# Substitutions in a minibinder against the T4 beta protein

The target was the T4 beta protein from Hyphomicrobiales.

Target sequence: MAVDVSQLNYVPTLAVRASEMNGLQRLPAASKDRLQPVFLLAPWPNATELMRAIDRILGAFPDRPFFLDIDKDYQVTNVDVLAQQQWLDLQDPANGYSNWVGFVDTVPNASPCLQIAGLSQNQISDQITAFQEMGRPFALRIELGRFPPNLPDAIAAINAVGSADCAIMVDAGWLVDTLPTRLRIANLITTQLNEIDAQIPFVISYTTIPKGFAEVEGVDFATFDNREFLAELIQVTNRQRIAYGDWGSTRPREKGIASRPKPRIDLAVRNGWLSARNKPEEWDFDDAASEIMSSDQWKEVDGLGIWGEFMIRQTAINPALGINTPQKNVASRVNLHLHIQAFYNAGDIKGINLDEQWED

Starting minibinder: MKKISKKELEAIEEEIEFYKRGLEKVAKEEKQREEAREIIEEYESNSEPAFLAFYLKELKKYYKKNPDLKRRVMKEAKK

Backbone model:
Amino acid sequence: MAVDVSQLNYVPTLAVRASEMNGLQRLPAASKDRLQPVFLLAPWPNATELMRAIDRILGAFPDRPFFLDIDKDYQVTNVDVLAQQQWLDLQDPANGYSNWVGFVDTVPNASPCLQIAGLSQNQISDQITAFQEMGRPFALRIELGRFPPNLPDAIAAINAVGSADCAIMVDAGWLVDTLPTRLRIANLITTQLNEIDAQIPFVISYTTIPKGFAEVEGVDFATFDNREFLAELIQVTNRQRIAYGDWGSTRPREKGIASRPKPRIDLAVRNGWLSARNKPEEWDFDDAASEIMSSDQWKEVDGLGIWGEFMIRQTAINPALGINTPQKNVASRVNLHLHIQAFYNAGDIKGINLDEQWED
Amino acid sequence: MKKISKKELEAIEEEIEFYKRGLEKVAKEEKQREEAREIIEEYESNSEPAFLAFYLKELKKYYKKNPDLKRRVMKEAKK
């Protein structure tokens, strides 16, 4: 089963990490059926083989097509671990990334992102042909933080196909200030990408999740306006097929010194995030969940009947049955965010018949 | 795409140049100098009328969210 690039509804970028996979897994089927996720492949913690990460994707998102890319933000910690060697091997440019092509062939329902670094136009064309022979749509995923100097060669290779079954993704990652990057996205589309066939859909993806979530003292609300930007971008670029993407209420892997985070409960809503944490008052998870449930923003999710909502309710009563770790907080936030964005254009999100509840 | 007359385009370009002058002066002594250069470079690299209209609109939204910066940029651009 292959991604239908003509029907992109919501294209979240999801690193293959415990929080993302757990939040995704516990979505209702009706929500999952509206997603076309981009999974960023990296070794699963303590796994000996890279395929373990694929097993997590397939467990969380069964019987559905998806995009697959390599998580280039992953940092190798031990070259003697087979899974880490396998991840490195996928990035070998030899024979047009033949290791990547072969790996994708073994993954059911994956529509691959092209690996283009160091390749000529002809080598990119050969990789495209290999994926077409497998019956796989593909994506050109342009990471603004890793901008490919050979983008013109990739564009030329795509145009040479004449009827490529693909998507163009512009991923700006995590943004501290949106203005220069939003201008750069518009500029890129109106100049370098302008020669791409108008029938090929674009996906614009970035996250503005606050850096200071861990610094909240009390309750704080942050908004995003990515969908308004998307609507304006459609107008300026004269491209009718631009789909919404983001990072599923998360952000790219970071190189950071780990600290023990204080209890925090986050709530994803339609156009923002609410966060509750109070170190001076020594709030535990139940205190934070109670503050979230007392908010005006809680009214947006109250009654959705999805796992993330349930987890916050349980936490206010007994964190042992709800959110009692940072990982579960992020998983619940991801679950709510993915559901809400999957139904963003629905008129009454609370009136939607889900048919099936989640399973633990 | 809406067509933009030559007169409309000239007005858009003049207003962008006004803000550019102010932003360059305000950012000159600050740590955010590279960010200001990125904003200016996007204007300088693309002359498409629809893009420039979009550019100006986004710049005004940015100043609306940053009124202290807007005030300083306006003051410096008038000098």
């Amino acid at each position: 089963m292959a991604v239908d690039v003509s029907q992109l509804n919501y294209v979240p970028t999801l690193a293959v990490r415990a929080s993302e996979m757990n939040g995704l897994q516990r979505l209702p089927a009706a929500s999952k059926d509206r997603l076309q996720p981009v999974f960023l492949l990296a070794p699963w913690p303590n796994a000996t083989e890279l395929m373990r990460a694929i097993d997590r994707i397939l467990g969380a998102f069964p019987d559905r097509p998806f995009f697959l890319d390599i998580d280039k933000d992953y940092q190798v910690t031990n070259v003697d671990v087979l899974a880490q060697q396998q991840w490195l091997d996928l990035q070998d440019p030899a024979n047009g990334y033949s290791n990547w092509v072969g790996f994708v062939d073994t993954v059911p329902n994956a529509s691959p992102c092209l690996q283009i670094a160091g390749l000529s136009q002809n080598q990119i064309s050969d990789q495209i042909t290999a994926f077409q022979e497998m019956g796989r749509p593909f994506a050109l995923r342009i990471e603004l933080g890793r901008f490919p100097p050979n983008l013109p060669d990739a564009i030329a290779a795509i145009n040479a196909v004449g009827s490529a079954d693909c998507a163009i993704m512009v991923d700006a990652g995590w943004l501290v200030d949106t203005l220069p990057t939003r201008l750069r996205i518009a500029n890129l589309i109106t100049t370098q990408l302008n020669e791409i066939d108008a029938q090929i859909p674009f996906v614009i993806s970035y996250t503005t999740i606050p850096k200071g979530f861990a610094e909240v003292e009390g309750v704080d609300f942050a908004t995003f306006d990515n969908r308004e930007f998307l609507a304006e971008l459609i107008q300026v670029t004269n491209r009718q097929r631009i789909a919404y993407g983001d990072w599923g209420s998360t952000r790219p892997r970071e190189k950071g010194i780990a600290s023990r985070p204080k209890p925090r409960i986050d709530l994803a809503v339609r156009n923002g995030w609410l966060s509750a944490r109070n170190k001076p008052e020594e709030w535990d998870f139940d205190d934070a969940a109670s503050e979230i449930m007392s908010s005006d923003q809680w009214k947006e999710v109250d009654g959705l009947g999805i796992w993330g909502e349930f987890m916050i309710r349980q936490t206010a009563i007994n964190p042992a049955l709800g959110i009692n770790t940072p990982q579960k907080n992020v998983a619940s936030r991801v679950n709510l965010h993915l559901h809400i964005q999957a139904f963003y254009n629905a008129g009454d999100i609370k009136g939607i018949n889900l048919d099936e509840q989640w399973e633990d | 795409m809406k067509k933009i007359s030559k007169k409309e385009l000239e007005a858009i370009e003049e207003e962008i140049e006004f803000y550019k002058r102010g932003l360059e002066k305000v950012a000159k002594e600050e740590k955010q100098r590279e960010e200001a250069r990125e904003i200016i470079e996007e204007y300088e690299s693309n002359s498409e009328p629809a893009f420039l209209a979009f550019y100006l609109k986004e710049l005004k939204k940015y100043y609306k969210k940053n009124p202290d910066l807007k005030r300083r940029v306006m003051k410096e651009a008038k000098k």

All structures and binding effects were predicted by a model, and none was measured.

## Phe54Lys and Tyr62Val

The first mutant combined Phe54Lys and Tyr62Val in the binder's third helix, and predicted binding was greatly reduced. Phe54 had rested against target residues Ala186, Phe229, Glu232 and Val236, while Tyr62 had touched the target's Leu179 and hydrogen-bonded to its Asp177. The mutant could not be placed reliably. A charge on a largely nonpolar patch and the loss of the tyrosine ring were both plausible costs. The starting design remained the running best.

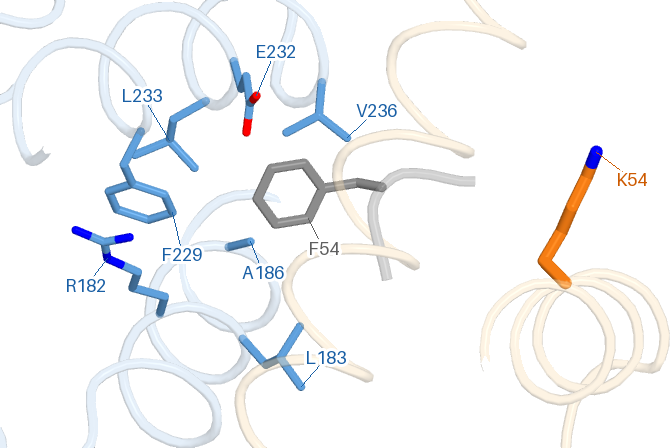
Phe54Lys overlaid on the earlier pose, with the old side chain gray, the new one orange and target residues, including Ala186, Phe229 and Val236, blue. Here and below, any dashes link polar atoms that lie close in one sampled model; only those that persist from model to model count as bonds in the text.

## Ser45Thr and Glu58Gln

Ser45Thr in the second helix and Glu58Gln in the third together improved predicted binding. Thr45 kept serine's hydrogen bond to target Asn187. Glu58 had sat near the similarly charged target Glu232, whereas Gln58 hydrogen-bonded to that residue and lay against target Leu183. Binder Lys61 also gained a salt bridge to target Glu228, although binder Met1 and Glu35 lost some packing. Replacing repulsion with a hydrogen bond was a likely benefit, but neither substitution was tested alone. Both were carried forward.

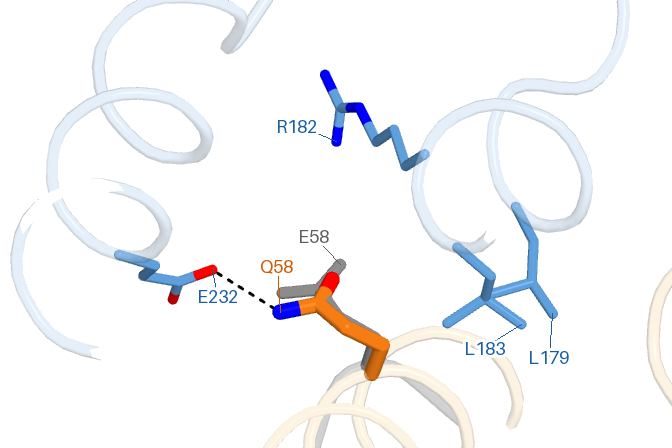
Glu58Gln with target Leu179, Arg182, Leu183 and Glu232.

## Thr45Tyr

The calculation strongly disfavored Thr45Tyr. Threonine, at the end of the second helix, had hydrogen-bonded to target Asn187, and with tyrosine no dependable complex emerged. Since serine and threonine both made this bond, the site probably suited a small side chain with its hydroxyl near the backbone. Thr45 stayed.

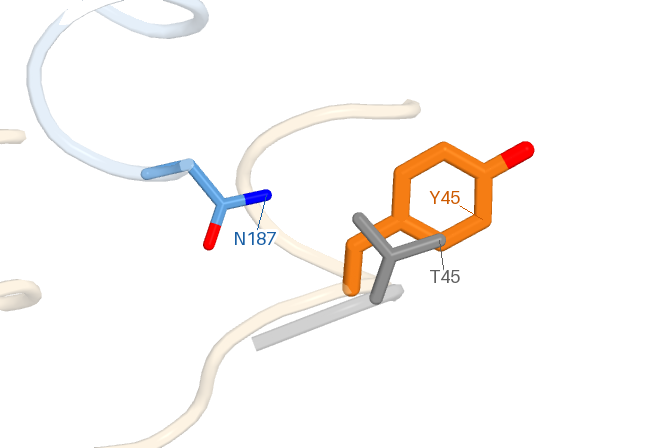
Thr45Tyr beside target Asn187.

## Glu38Met

With Glu38Met in the second helix, predicted binding was essentially unchanged. Glutamate had only grazed target Pro180; methionine settled against it, as did binder Glu35. The added contact brought no evident advantage, and the substitution was not kept.

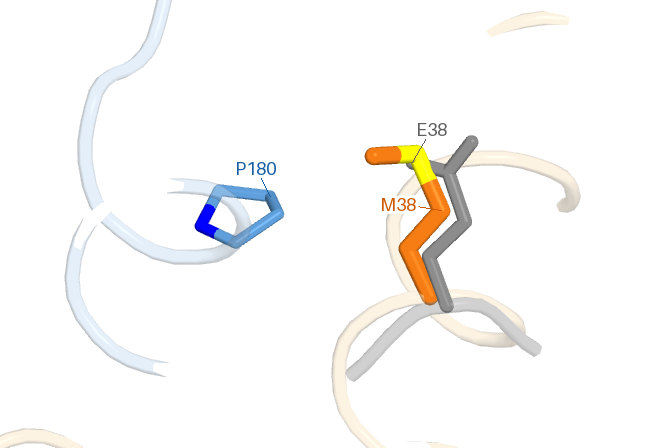
Glu38Met beside target Pro180.

## Glu48Thr and Phe54His

Pairing Glu48Thr, in a loop, with Phe54His gave a mutant far inferior by the score. Glu48 had made no lasting target contact, whereas Phe54 had occupied the patch around target Phe229 and Val236. The mutant's placement was uncertain. Histidine is aromatic but smaller and more polar than phenylalanine, so it may have suited that patch poorly, although an effect of the loop substitution could not be excluded. Both were discarded.

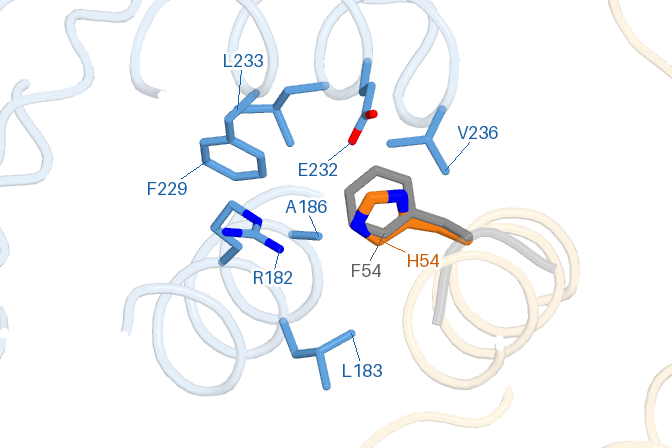
Phe54His among target residues including Ala186, Phe229, Glu232 and Val236.

## Ile39Leu and Asn46Tyr

Ile39Leu with Asn46Tyr was expected to reduce affinity sharply. Ile39, in the second helix, had contacted target Leu179 and Pro180. Asn46, in the following loop, had hydrogen-bonded to target Asn187 and Thr190 and touched Thr191. The model found no convincing arrangement for the pair of proteins. Tyrosine probably could not reproduce the compact amide's bonds, and leucine's different branching may also have mattered. The running best stood.

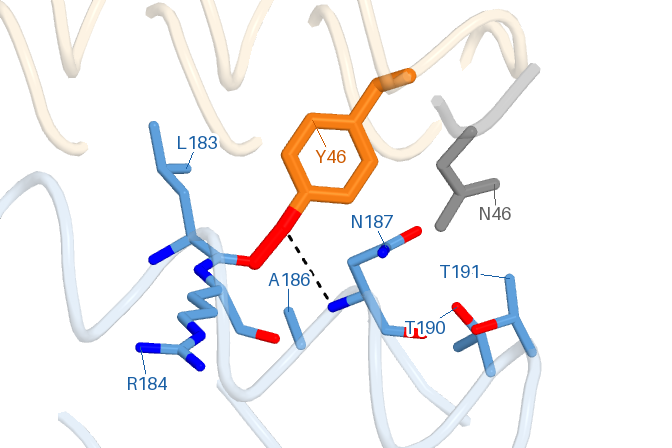
Asn46Tyr with nearby target residues, including Asn187, Thr190 and Thr191.

## Lys61Arg and Tyr62Ile

Predicted binding fell steeply when Lys61Arg and Tyr62Ile were made in the third helix. Lys61 had formed salt bridges with target Glu228 and Glu232, and Tyr62 had leaned on target Asp177 and Leu179. The new contacts could not be assigned with confidence. Arginine preserved the charge, which cast suspicion on the lost aromatic ring, but the two effects were not separated. Neither substitution was retained.

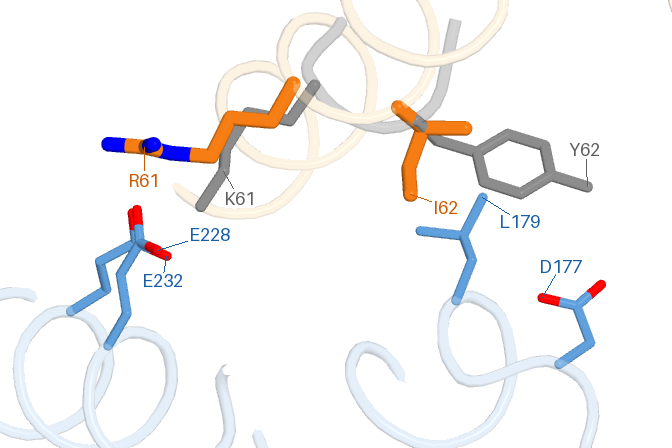
Lys61Arg and Tyr62Ile overlaid on the earlier pose, with target Asp177, Leu179, Glu228 and Glu232.

## Ile39Val

On its own, Ile39Val was heavily disfavored by the calculation. Valine kept isoleucine's contacts with target Leu179 and Pro180 and added Leu183. Elsewhere, binder Lys61 gained packing against target Glu232, and binder Lys65 approached the similarly charged target Arg182. These contacts did not explain so large a loss from removing a single carbon. Ile39 was kept.

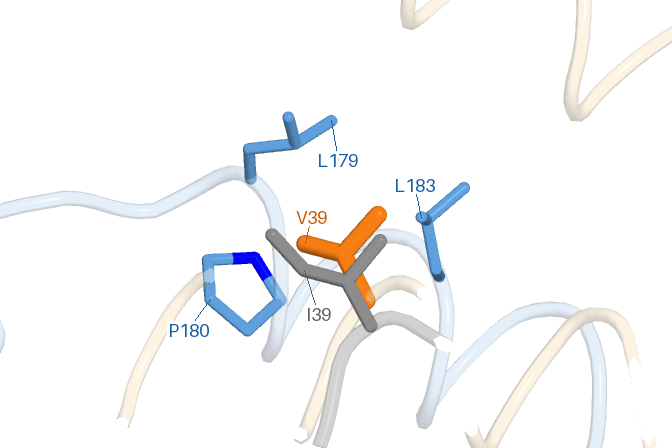
Ile39Val with target Leu179, Pro180 and Leu183.

## Glu35Asp

Glu35Asp, in the second helix, reduced predicted binding. Shortening the side chain still left a negative charge near target Asp177. Binder Glu38 gained contact with target Pro180, while binder Lys57 lost its salt bridge to target Glu232. Aspartate may have preserved the repulsion while offering less surface for packing. The running best did not change.

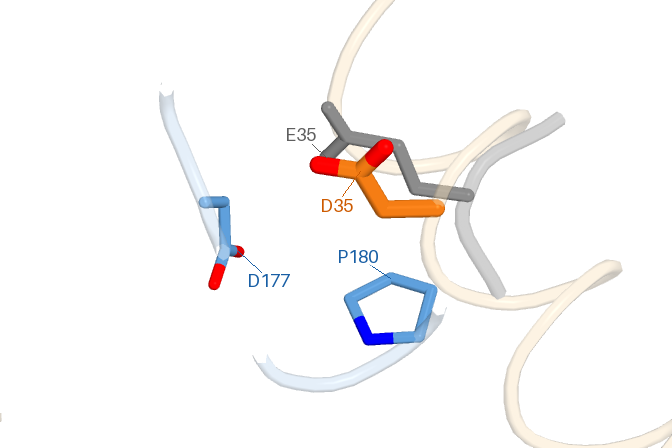
Glu35Asp near target Asp177 and Pro180.

## Lys2Arg

The mutant carrying Lys2Arg, in the N-terminal loop, was superior by the score. Neither lysine nor arginine held a persistent target contact in this comparison. Binder Glu35 regained packing against target Pro180, and binder Lys65 came near target Arg182, so the contacts offered no clear explanation. This mutant became the running best.

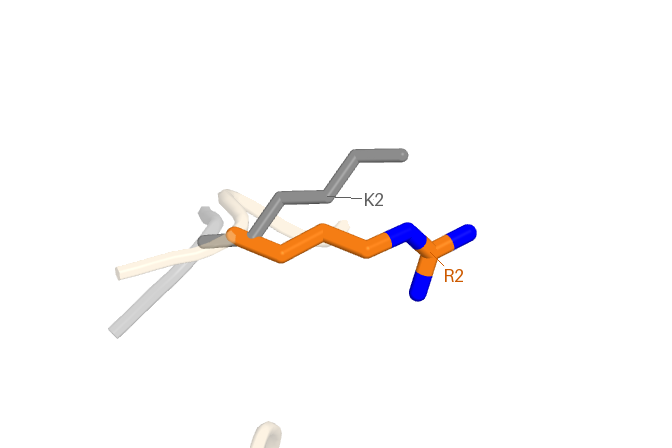
Lys2Arg, with no target residue near enough to be drawn.

## Glu35Met

Glu35Met was expected to enhance affinity. Glutamate had touched target Pro180 while holding its charge close to target Asp177; methionine packed against both. A neutral, flexible side chain presumably removed the repulsion while preserving contact, which aspartate could not do. Met35 was carried forward.

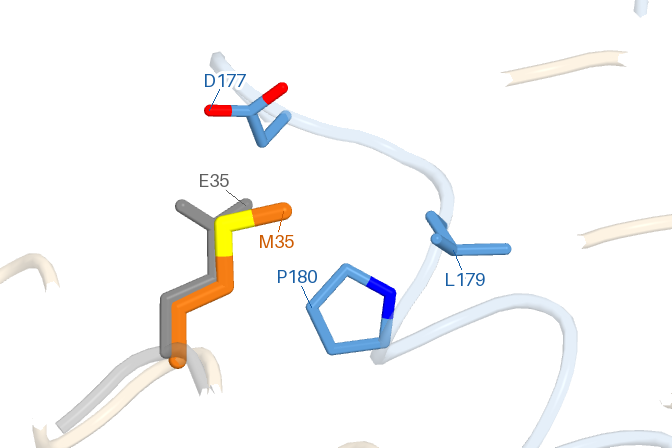
Glu35Met with target Asp177, Leu179 and Pro180.

## Lys57Leu and Leu59Tyr

Together, Lys57Leu and Leu59Tyr in the third helix greatly reduced predicted binding. In the running best, Lys57 had only brushed target Glu232, and Leu59 had scarcely reached target Leu179. No trustworthy complex was obtained, and such marginal contacts did not account for the result. Disturbed packing between the binder's own helices was one possibility. The pair was dropped.

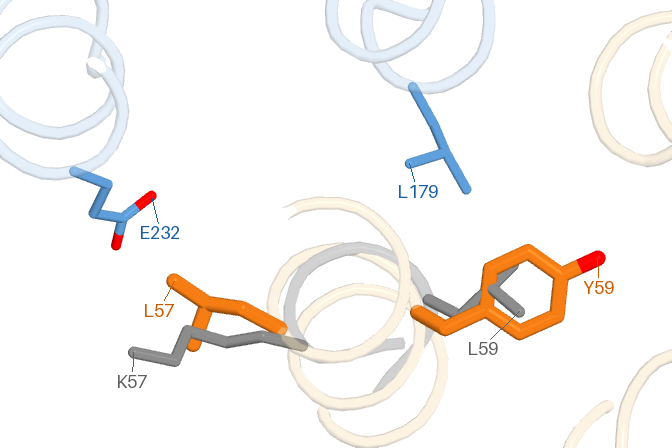
Lys57Leu and Leu59Tyr with target Leu179 and Glu232.

## Met35Phe

The calculation favored Met35Phe. Phenylalanine retained methionine's contacts with target Asp177 and Pro180 and also reached Leu179. The broad ring probably covered this nonpolar surface more fully. That reading fitted the whole series at position 35, in which predicted binding rose from aspartate through glutamate and methionine to phenylalanine. Phe35 entered the running best.

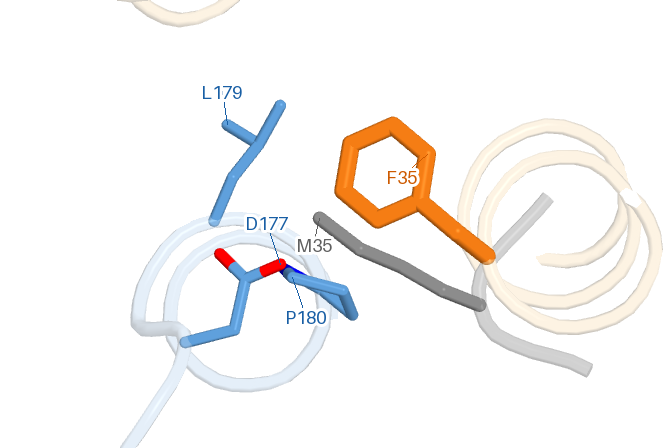
Met35Phe with target Asp177, Leu179 and Pro180.

## Ile39Phe and Lys57His

The combination of Ile39Phe and Lys57His was far inferior by the score. Ile39 had contacted target Leu179, Pro180 and Leu183, but Phe39 lost Pro180, and neighboring binder Phe35 lost target Leu179. His57 replaced lysine's glancing contacts with a hydrogen bond to target Glu232, and binder Phe54 gained target Leu183, yet these gains did not compensate. Crowding between the rings at binder positions 35 and 39 was a plausible cause, though His57 may have contributed. Neither substitution was adopted.

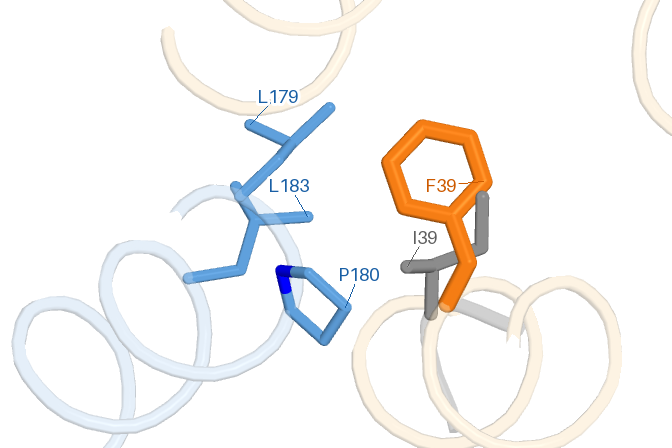
Ile39Phe with target Leu179, Pro180 and Leu183.

## The final design

The best design overall carried Lys2Arg, Glu35Phe (by way of methionine), Ser45Thr and Glu58Gln. Its predicted binding was greatly improved over the start, and its interface was modelled with confidence.

Final sequence: MRKISKKELEAIEEEIEFYKRGLEKVAKEEKQREFAREIIEEYETNSEPAFLAFYLKQLKKYYKKNPDLKRRVMKEAKK

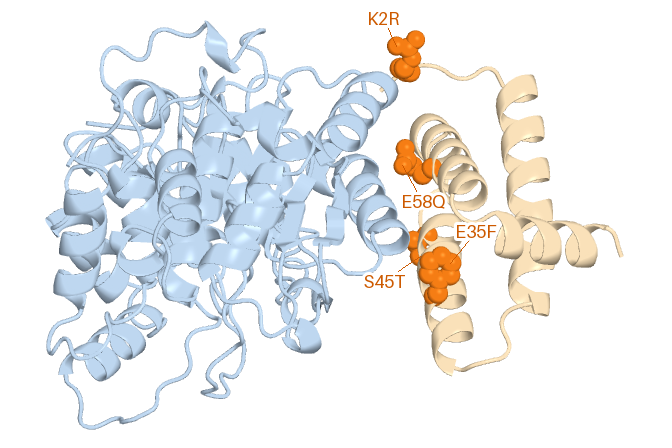
The final complex, with the target pale blue, the binder pale orange and side chains that differ from the start as orange spheres.

## What the predictions favored

The predictions favored nonpolar side chains on two target patches. Binder Phe35 and Ile39 covered the area around target Leu179 and Pro180, with binder Tyr55 and Tyr62 alongside. Position 35 did best with a large, uncharged ring, and position 39 with isoleucine. Binder Phe54 covered target Ala186, Phe229, Leu233 and Val236, with binder Phe51 nearby.

Around these patches, the favored design matched polar groups. Small hydrogen-bonding residues, Thr45 and Asn46, met target Asn187, and neutral Gln58 met target Glu232. Binder Lys61 paired with target Glu228 and Glu232, and binder Lys65 with target Asp225. Arginine was preferred to lysine at binder position 2, and in the final model Met1 and Arg2 made backbone hydrogen bonds to target Thr237 and Val236, respectively.

The calculation argued against an acidic residue at binder position 35, valine at 39 and tyrosine at 45. Every mutant that replaced binder Asn46, Phe54, Lys57 or Tyr62 was also strongly disfavored, although each carried a second substitution, so the case for preserving those residues was less direct.